Redesigning a nanobody against a bacterial chagasin-domain protein

Our target is a bacterial proteinase inhibitor I42 chagasin domain-containing protein, with this sequence: MDNATHHFEQSHFGTLHEVGLYDEVSIELLEYATAGFRWEITYESPEAVEVIDSEYVPPESDAAGAAGLRRFRLRLVREGHVRLALQMICPFRKDDPPAASGTIELQVRP

Our starting binder is a nanobody of 113 residues: DVQLQASGGGSVQAGGSLRLSCVASQNISDLPLLGWYRQVPGSQRERVALILGDSIFYAGSVEGRFTISRDNAKNSIYLQMNNLKPEDSAVYYCRAGDYYDYWGQGTQVTVSS

Folding the sequences together gives this model.
């Protein structure tokens, strides 16, 4: 069975996708690290997901507030429904709500 | 150190409009975060609107009614508030910064039914 890589971004929030068991998922999101914000991902079923890595690519621009790119890479290791919850939060400001949030839902097939 | 001066509050009947202004002591084009927050006595300060770089975020309760904007030439941040409701009554604070927060002194908005 050939494994695929699925690419998602913020425009995919609130969508459901069929994917294969042992496929990879790459989620790429704009992140405002200079303002103290970062994306956090949580898993409804963490045993269904193998986390490969989380990488931040800084912006090419030095402009204030320029966004870099947050890349999460995951492998799907269990069949069924998987819900990925994402929030862009500021860890230093616990009272501040997320600047953005959303979900990506996957139906993992054999 | 960034100093922020908020103004434009006042009393208005429900359905009315107000425009809040916040003047910064340094060039706001250098600040990655600009925002407006509000606080009712006894509650935590809540975010109303936020500019992060080229992106704008609103609280759900104000989306479609409030508009945050900036004028870099005037070093100013604005909040246009339309179709005001009594629930919008609060002290409104402007915010600017990066890893450090700078806050305006607040301006009172009172919406009567």
């Amino acid at each position: 069975m050939d494994n695929a890589t699925h690419h998602f971004e913020q425009s995919h929030f609130g969508t459901l996708h069929e994917v294969g068991l042992y496929d990879e998922v790459s989620i790429e999101l704009l992140e405002y690290a200079t303002a103290g914000f970062r994306w956090e991902i949580t898993y409804e079923s963490p045993e269904a997901v193998e986390v490969i890595d989380s990488e931040y690519v800084p912006p090419e621009s030095d402009a204030a507030g320029a966004a870099g790119l947050r890349r999460f890479r995951l492998r799907l290791v269990r069949e069924g429904h998987v819900r990925l919850a994402l929030q862009m939060i500021c860890p230093f400001r616990k009272d501040d709500p997320p600047a953005a949030s959303g979900t990506i839902e996957l139906q993992v097939r054999p | 150190d960034v100093q922020l001066q908020a103004s434009g509050g006042g009393s208005v009947q429900a359905g009315g409009s107000l425009r809040l202004s916040c003047v910064a002591s340094q060039n706001i084009s250098d600040l990655p975060l600009l925002g407006w927050y509000r606080q009712v006595p006894g509650s935590q300060r809540e975010r109303v609107a936020l500019i992060l770089g080229d992106s704008i975020f609103y609280a759900g309760s104000v989306e479609g009614r409030f508009t945050i904007s900036r004028d870099n030439a005037k070093n100013s941040i604005y909040l246009q508030m339309n179709n005001l409701k009594p629930e919008d009554s609060a002290v409104y604070y402007c915010r600017a910064g990066d890893y450090y927060d700078y806050w305006g002194q607040g301006t009172q908005v009172t919406v009567s039914s």

The site we are looking at is made mostly of target loops, which supply Y32, G36, F37, A64, G65, C90, F92, R93, D96, P97 and P98. Strands add L30, M88, A99 and A100, and helices add Q10, T34 and A35. Numbering runs sequentially along each chain and follows no antibody scheme.

Nothing here is measured in a lab: every structure and every outcome is a computed prediction. In each round, a script makes one or more replacements in the current lead, meaning the best binder so far, and we compare the variant with it. We begin with a nanobody that has no reliable modelled position on the target.

Round 1. I'd call P32Y, in the binder's CDR1, a loser for predicted binding. It trades a compact ring that restrains the backbone for a large aromatic side chain. Neither version docks convincingly, so there are no trustworthy contacts to explain the drop.

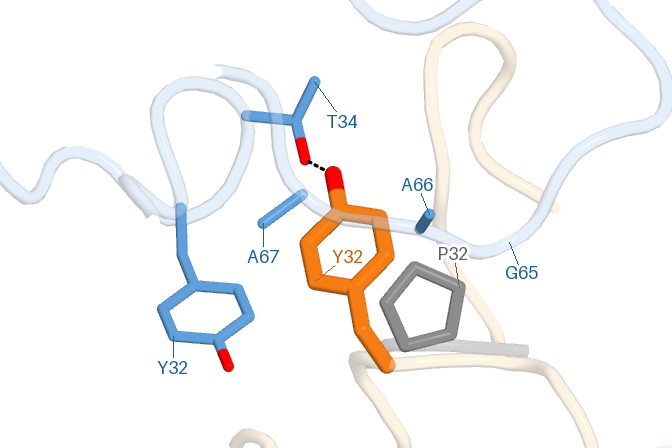
P32Y near target Y32, T34 and G65 to A67, with the old binder laid onto the new pose; in the close-ups the old side chain is gray, the new one orange and the target's residues blue. Throughout, dashed lines are the polar contacts of just the one model drawn; some don't hold up in repeat predictions, and the text doesn't count them.

Round 2. L33V+D54G+Y100F seems, in the prediction, to hurt binding. It shortens a hydrophobic side chain in CDR1, removes a charge from CDR2 and takes a hydroxyl off CDR3. The placement stays uncertain, and we can't divide the blame among the three.

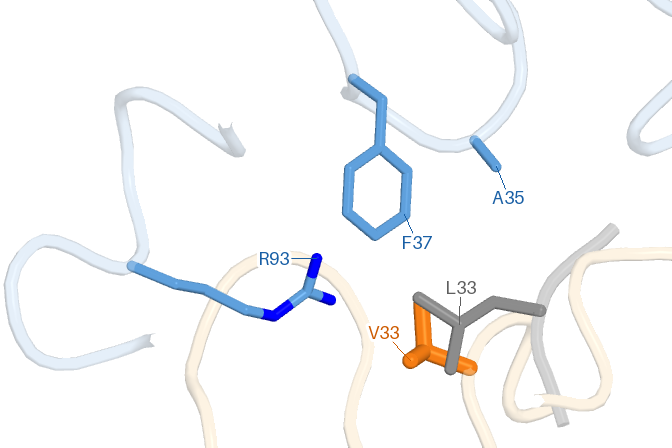
L33V with target A35, F37 and R93.

Round 3. With L52K+G53F+Y99F on the binder, predicted affinity decreases relative to the current lead. CDR2 gains a positive charge and a bulky ring, while CDR3 loses a hydroxyl. Again no dependable interface emerges to tell us why.

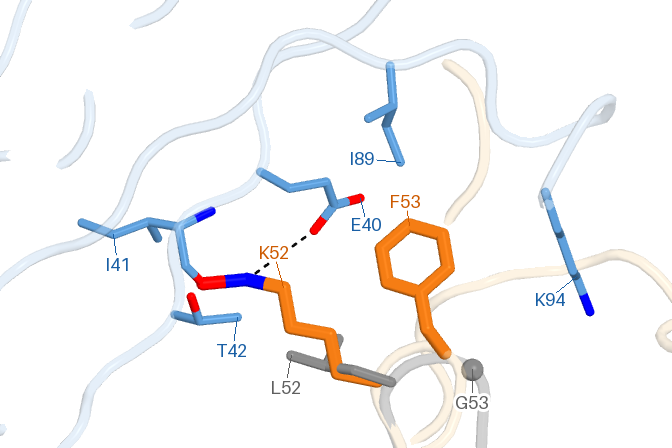
L52K and G53F near target E40, I41, T42, I89 and K94, with the old binder laid onto the new pose.

Round 4. Under D54G+G97P, expected affinity for the target goes down. Glycine should loosen CDR2 and proline should stiffen CDR3, but the pair gives the binder no settled position. The starting sequence remains the current lead.

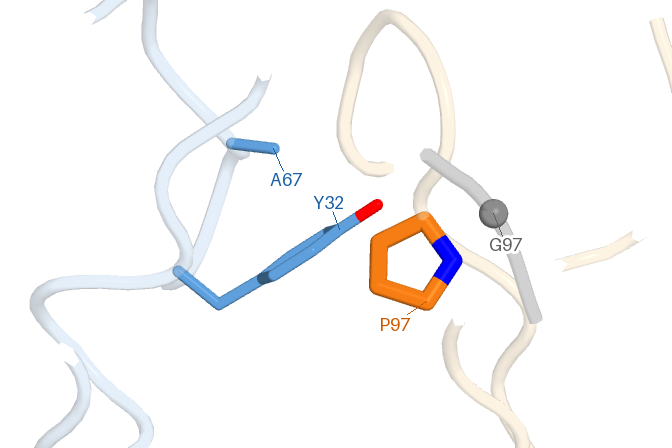
G97P near target Y32 and A67, with the old binder laid onto the new pose.

Round 5. We examine G97P+D98G+Y100F, all in CDR3, and the result is a gain in predicted binding. We now have a pose we can read. The binder's G98 makes a hydrogen bond from its backbone to target R93, its P97 grazes target F37, and its F100 grazes target R93. Proline followed by glycine often favors a tight turn, which may present this backbone to the target. Both G97P and Y100F have appeared in losing combinations, so D98G is the new ingredient, though this round doesn't isolate it. All three go into the current lead.

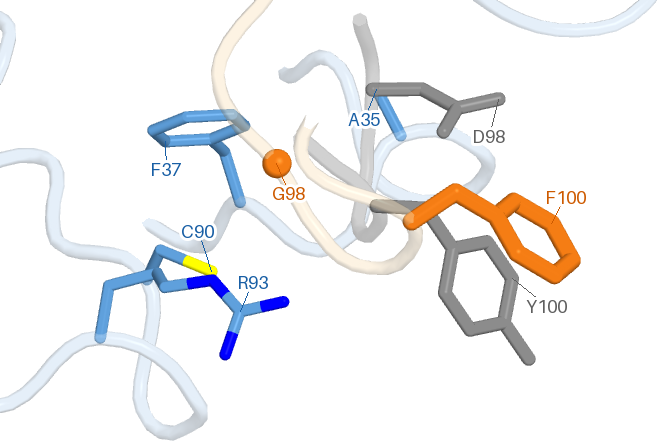
D98G and Y100F near target A35, F37, C90 and R93, with the old binder laid onto the new pose.

Round 6. What G53N produces is much weaker predicted binding. In the current lead, this CDR2 glycine only brushes target Y32, yet with asparagine the whole placement becomes unreliable. A polar amide may sit poorly beside that aromatic ring, or it may alter the loop's shape. Even a residue with little contact can matter a great deal.

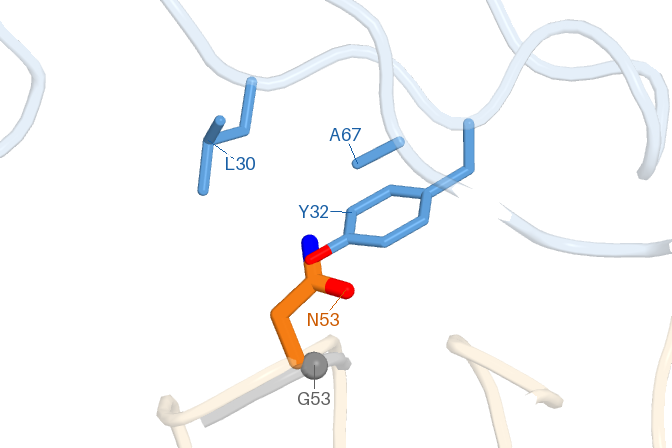
G53N near target L30, Y32 and A67, with the variant laid onto the earlier design's pose.

Round 7. I'd call Y99R a winner for predicted binding. The old CDR3 tyrosine forms a backbone-to-backbone hydrogen bond with target A35, rests against target F92, and hydrogen-bonds through its backbone to target R93. Arginine keeps all of these. That makes chemical sense, since backbone bonds need no particular side chain and arginine's long stem can lie against a ring. The unchanged contacts don't explain the gain, however. R99 is carried forward.

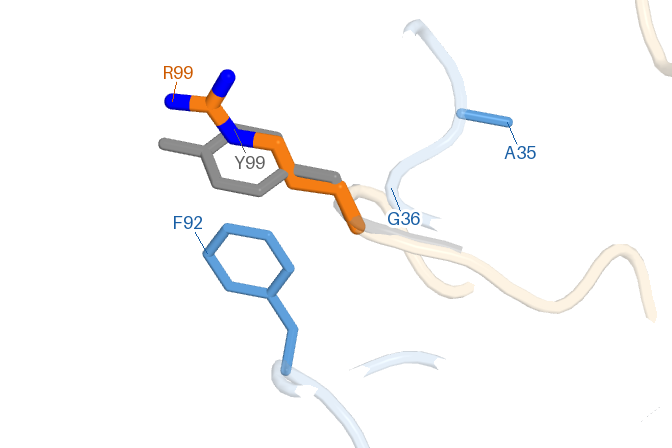
Y99R with target A35, G36 and F92.

Round 8. G53E+G98N seems to hurt modelled binding badly. Two binder glycines acquire polar side chains, one beside target Y32 and the other where the backbone bonds to target R93, and the model can no longer place the binder reliably. Either replacement could be responsible, and we keep both glycines.

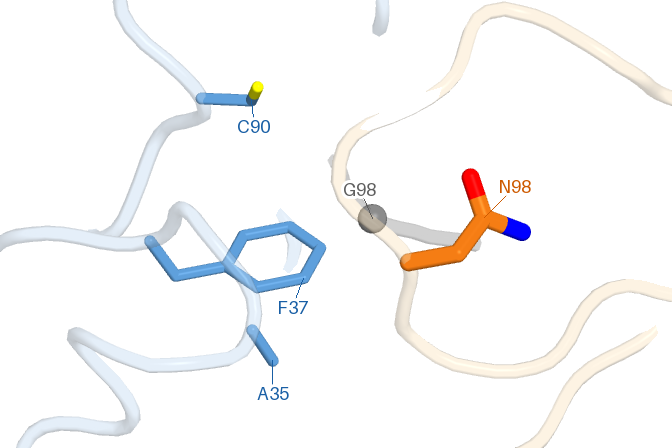
G98N with target A35, F37 and C90.

Round 9. With L33V alone, predicted affinity increases relative to the current lead. The CDR1 leucine lies against target Y32 and F37, whereas valine keeps only F37. But the binder's P32 now packs against target A35, and its P97 makes fuller contact with target F37. My inference is that the shorter side chain lets the neighboring loops settle closer. This same replacement was part of a losing set in round 2, so a group's result need not hold for each member in another background. V33 joins the current lead.

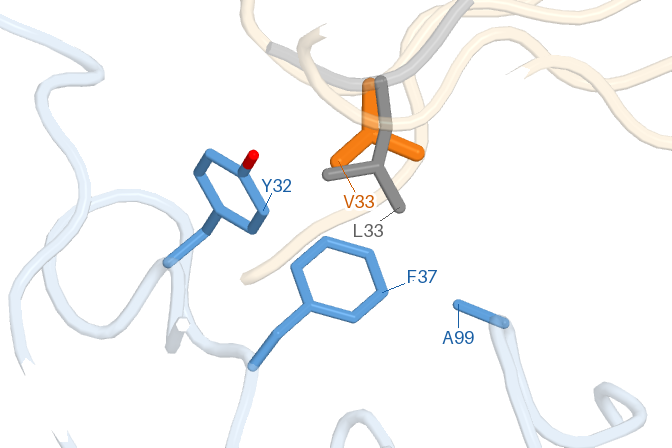
L33V with target Y32, F37 and A99.

Round 10. Under G98D, computed affinity drops sharply. Restoring the original aspartate costs us the well-defined pose, including the backbone hydrogen bond to target R93. You might expect an acid to be welcome near an arginine, but this position probably needs glycine's small size or backbone freedom more. Here we have the isolated test that round 5 lacked: in this background, G98 matters in its own right.

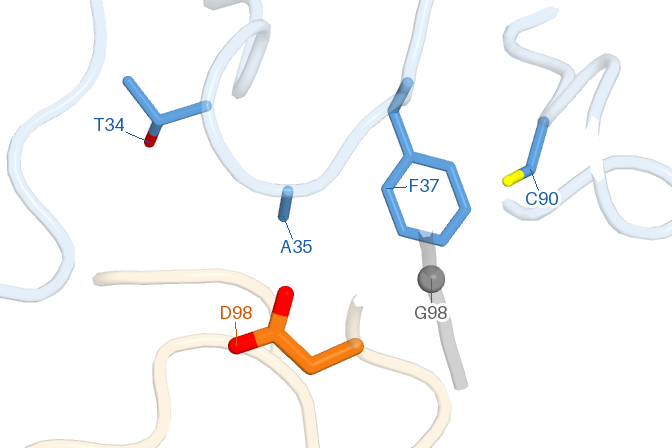
G98D with target T34, A35, F37 and C90.

Round 11. We examine G53P+F100Y, and predicted binding shows a gain over the current lead. Where glycine only brushed target Y32, proline packs against it, a familiar pairing of proline with an aromatic ring. Position 100 returns to its original tyrosine and still just skims target R93. Elsewhere, the binder's framework R47 gains contact with target P97. The contacts point toward the proline as the source of the gain, but the two replacements aren't tested apart. Both are carried forward.

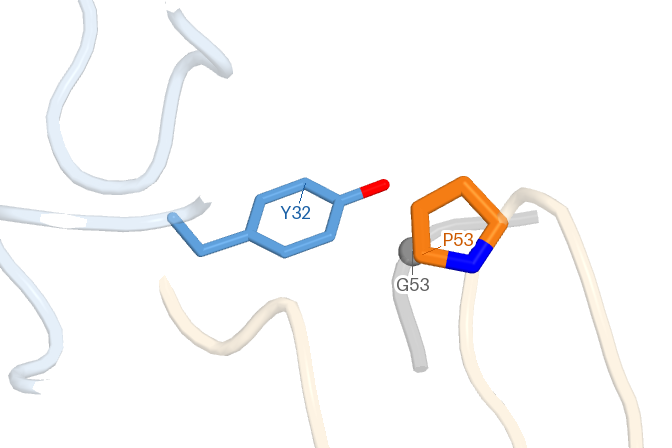
G53P with target Y32.

Round 12. What P32T produces is far weaker predicted binding. The binder's proline nestles against target Y32, A35 and G65. Threonine retains only Y32, and the binder shifts on the target. Proline probably supplies both a compact nonpolar surface and a fixed bend in CDR1, which would also fit the loss with tyrosine in round 1.

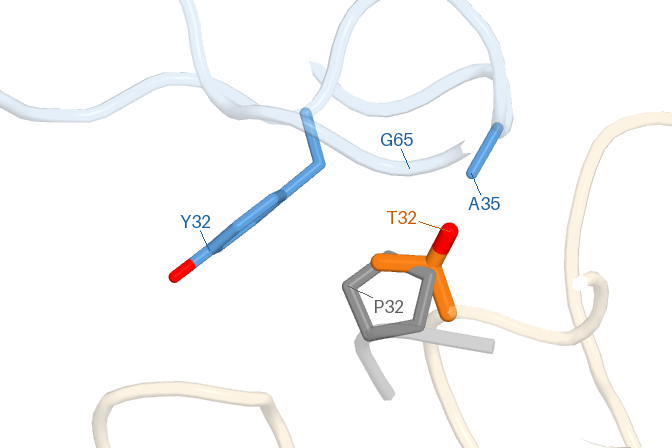
P32T with target Y32, A35 and G65.

Round 13. I'd call V33F+P53L a heavy loser for predicted binding. The binder's V33 sits against target F37 and its P53 against target Y32, and once both are enlarged, no convincing pose remains. Crowding is a plausible cause, in line with valine's advantage over leucine at position 33, though the loss of proline's rigidity could also contribute.

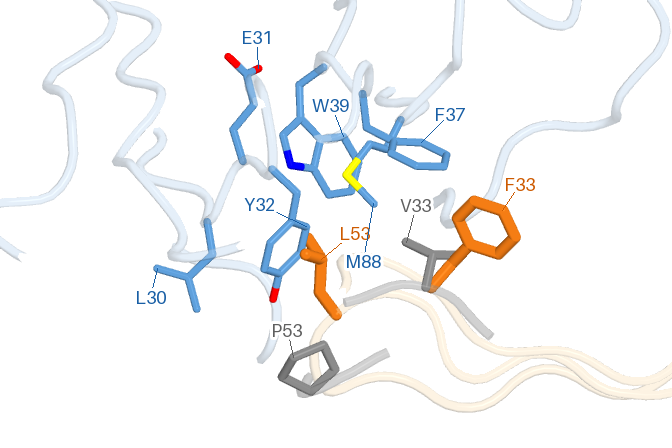
P53L and V33F near target L30, E31, Y32, F37, W39 and M88, with the variant laid onto the earlier design's pose.

Round 14. S29N+L52G seems to do serious harm to modelled binding. The binder's position 29 swaps a glancing contact with target A64 for one with target Y32. Its L52 packs against target M88, while glycine there merely grazes target A99.

The rest of the interface rearranges too. Binder P32 leaves target G65 and gains F37, binder V33 picks up target A99 as binder L50 loses it, and binder R47 moves its hydrogen bond from the backbone of target P98 to that of D95. I suspect the leucine is a hydrophobic support that holds the binder in register, although S29N may share the blame.

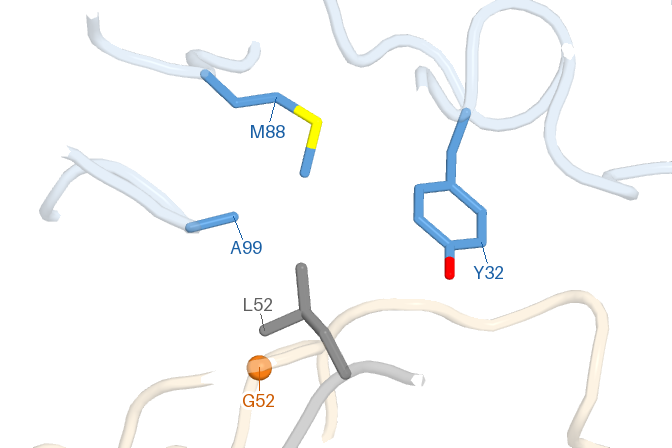
L52G with target Y32, M88 and A99.

Round 15. With L50F+P53V+G98V on the binder, expected affinity falls far below that of the current lead. The original residues touch target A99, Y32 and R93 respectively, and the variant has no dependable placement. We can't single out a cause, but every variant that gives up G98, whether for asparagine, aspartate or valine, has now lost its pose.

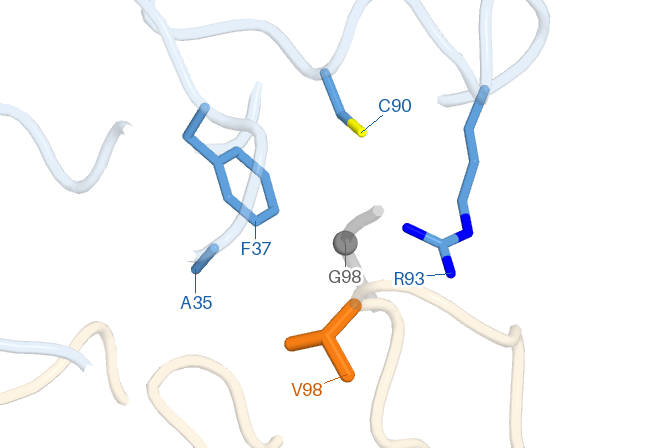
G98V with target A35, F37, C90 and R93.

Round 16. Under D54I+R95T, predicted affinity goes down steeply. The binder's D54 lightly touches target Q10, L30 and Y32. Its R95 forms a salt bridge with target D96, while also lying close to the like-charged target R93. Threonine would remove that repulsion but also the salt bridge, and the variant no longer docks convincingly. The bridge may be worth its cost, or the exchange of an acid for isoleucine at position 54 may be the problem.

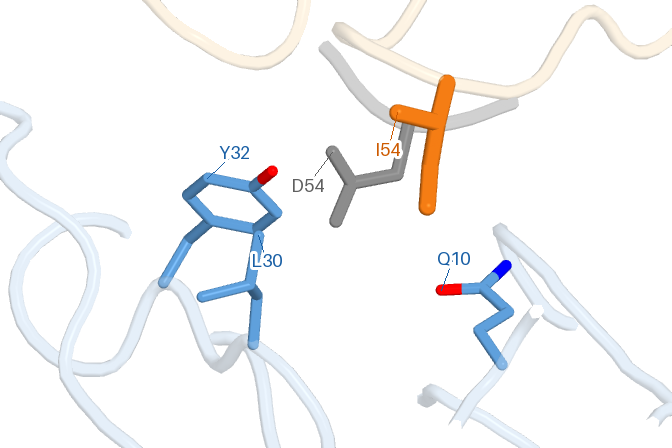
D54I with target Q10, L30 and Y32.

Round 17. We examine D101E, and the result is a large loss in predicted binding. The CDR3 aspartate lies against target R93 and forms a salt bridge with it. Glutamate has the same charge and just one more methylene group, yet the pose becomes unreliable. The likely lesson is that the acid's reach matters here as well as its charge.

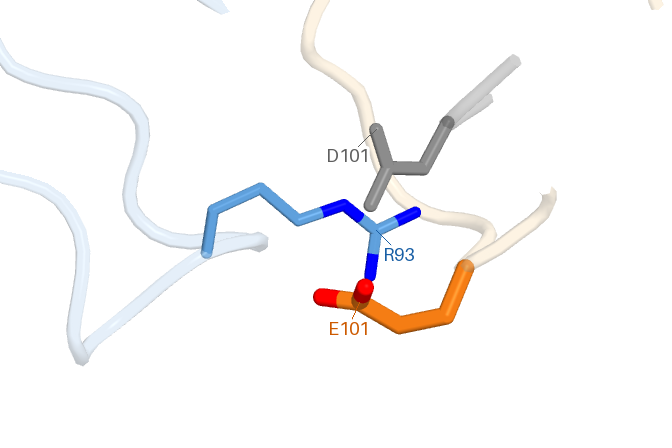
D101E near target R93, with the variant laid onto the earlier design's pose.

The best design overall is the one from round 11, which differs from the start by L33V+G53P+G97P+D98G+Y99R. Its predicted binding is far better than the starting nanobody's, and its interface is modelled with confidence.

Here is its sequence: DVQLQASGGGSVQAGGSLRLSCVASQNISDLPVLGWYRQVPGSQRERVALILPDSIFYAGSVEGRFTISRDNAKNSIYLQMNNLKPEDSAVYYCRAPGRYDYWGQGTQVTVSS

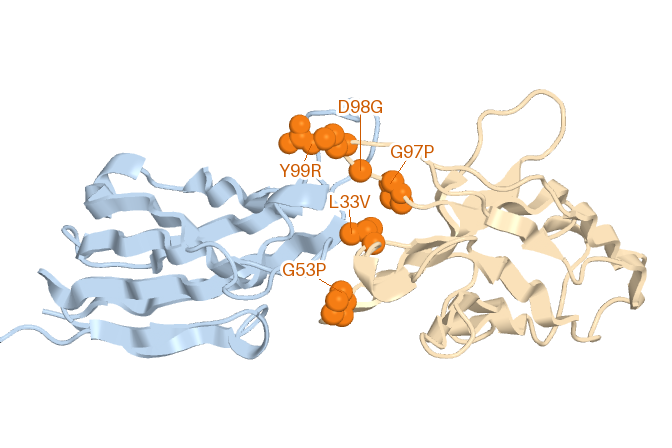
The whole final complex, with the target in pale blue, the binder in pale orange and the side chains that differ from the start as orange spheres.

So what does this target want from a binder? Around target R93, the predictions favor a CDR3 that uses its backbone for hydrogen bonds, with glycine at 98 following proline at 97. Arginine is preferred to tyrosine at 99, where it rests on target F92 and its backbone also bonds to target A35. The favored design has two salt bridges, from binder D101 to target R93 and from binder R95 to target D96.

Against the target's aromatic residues, the predictions favor compact nonpolar side chains: prolines at binder positions 32 and 53 on target Y32, and valine at 33 on target F37. The binder's L50 and L52 cover target A99 and M88. Its D30 against target A64 and its R47 against target P97 and P98 complete the interface, though neither is varied here.

The clearest things to avoid, each a predicted loss on its own, are tyrosine or threonine at binder position 32, asparagine at 53, aspartate at 98 and glutamate at 101. Combinations that add bulk at 33, 50 or 53, strip the side chain from 52, or replace D54 and R95 also fare badly, with less certainty about which replacement is responsible.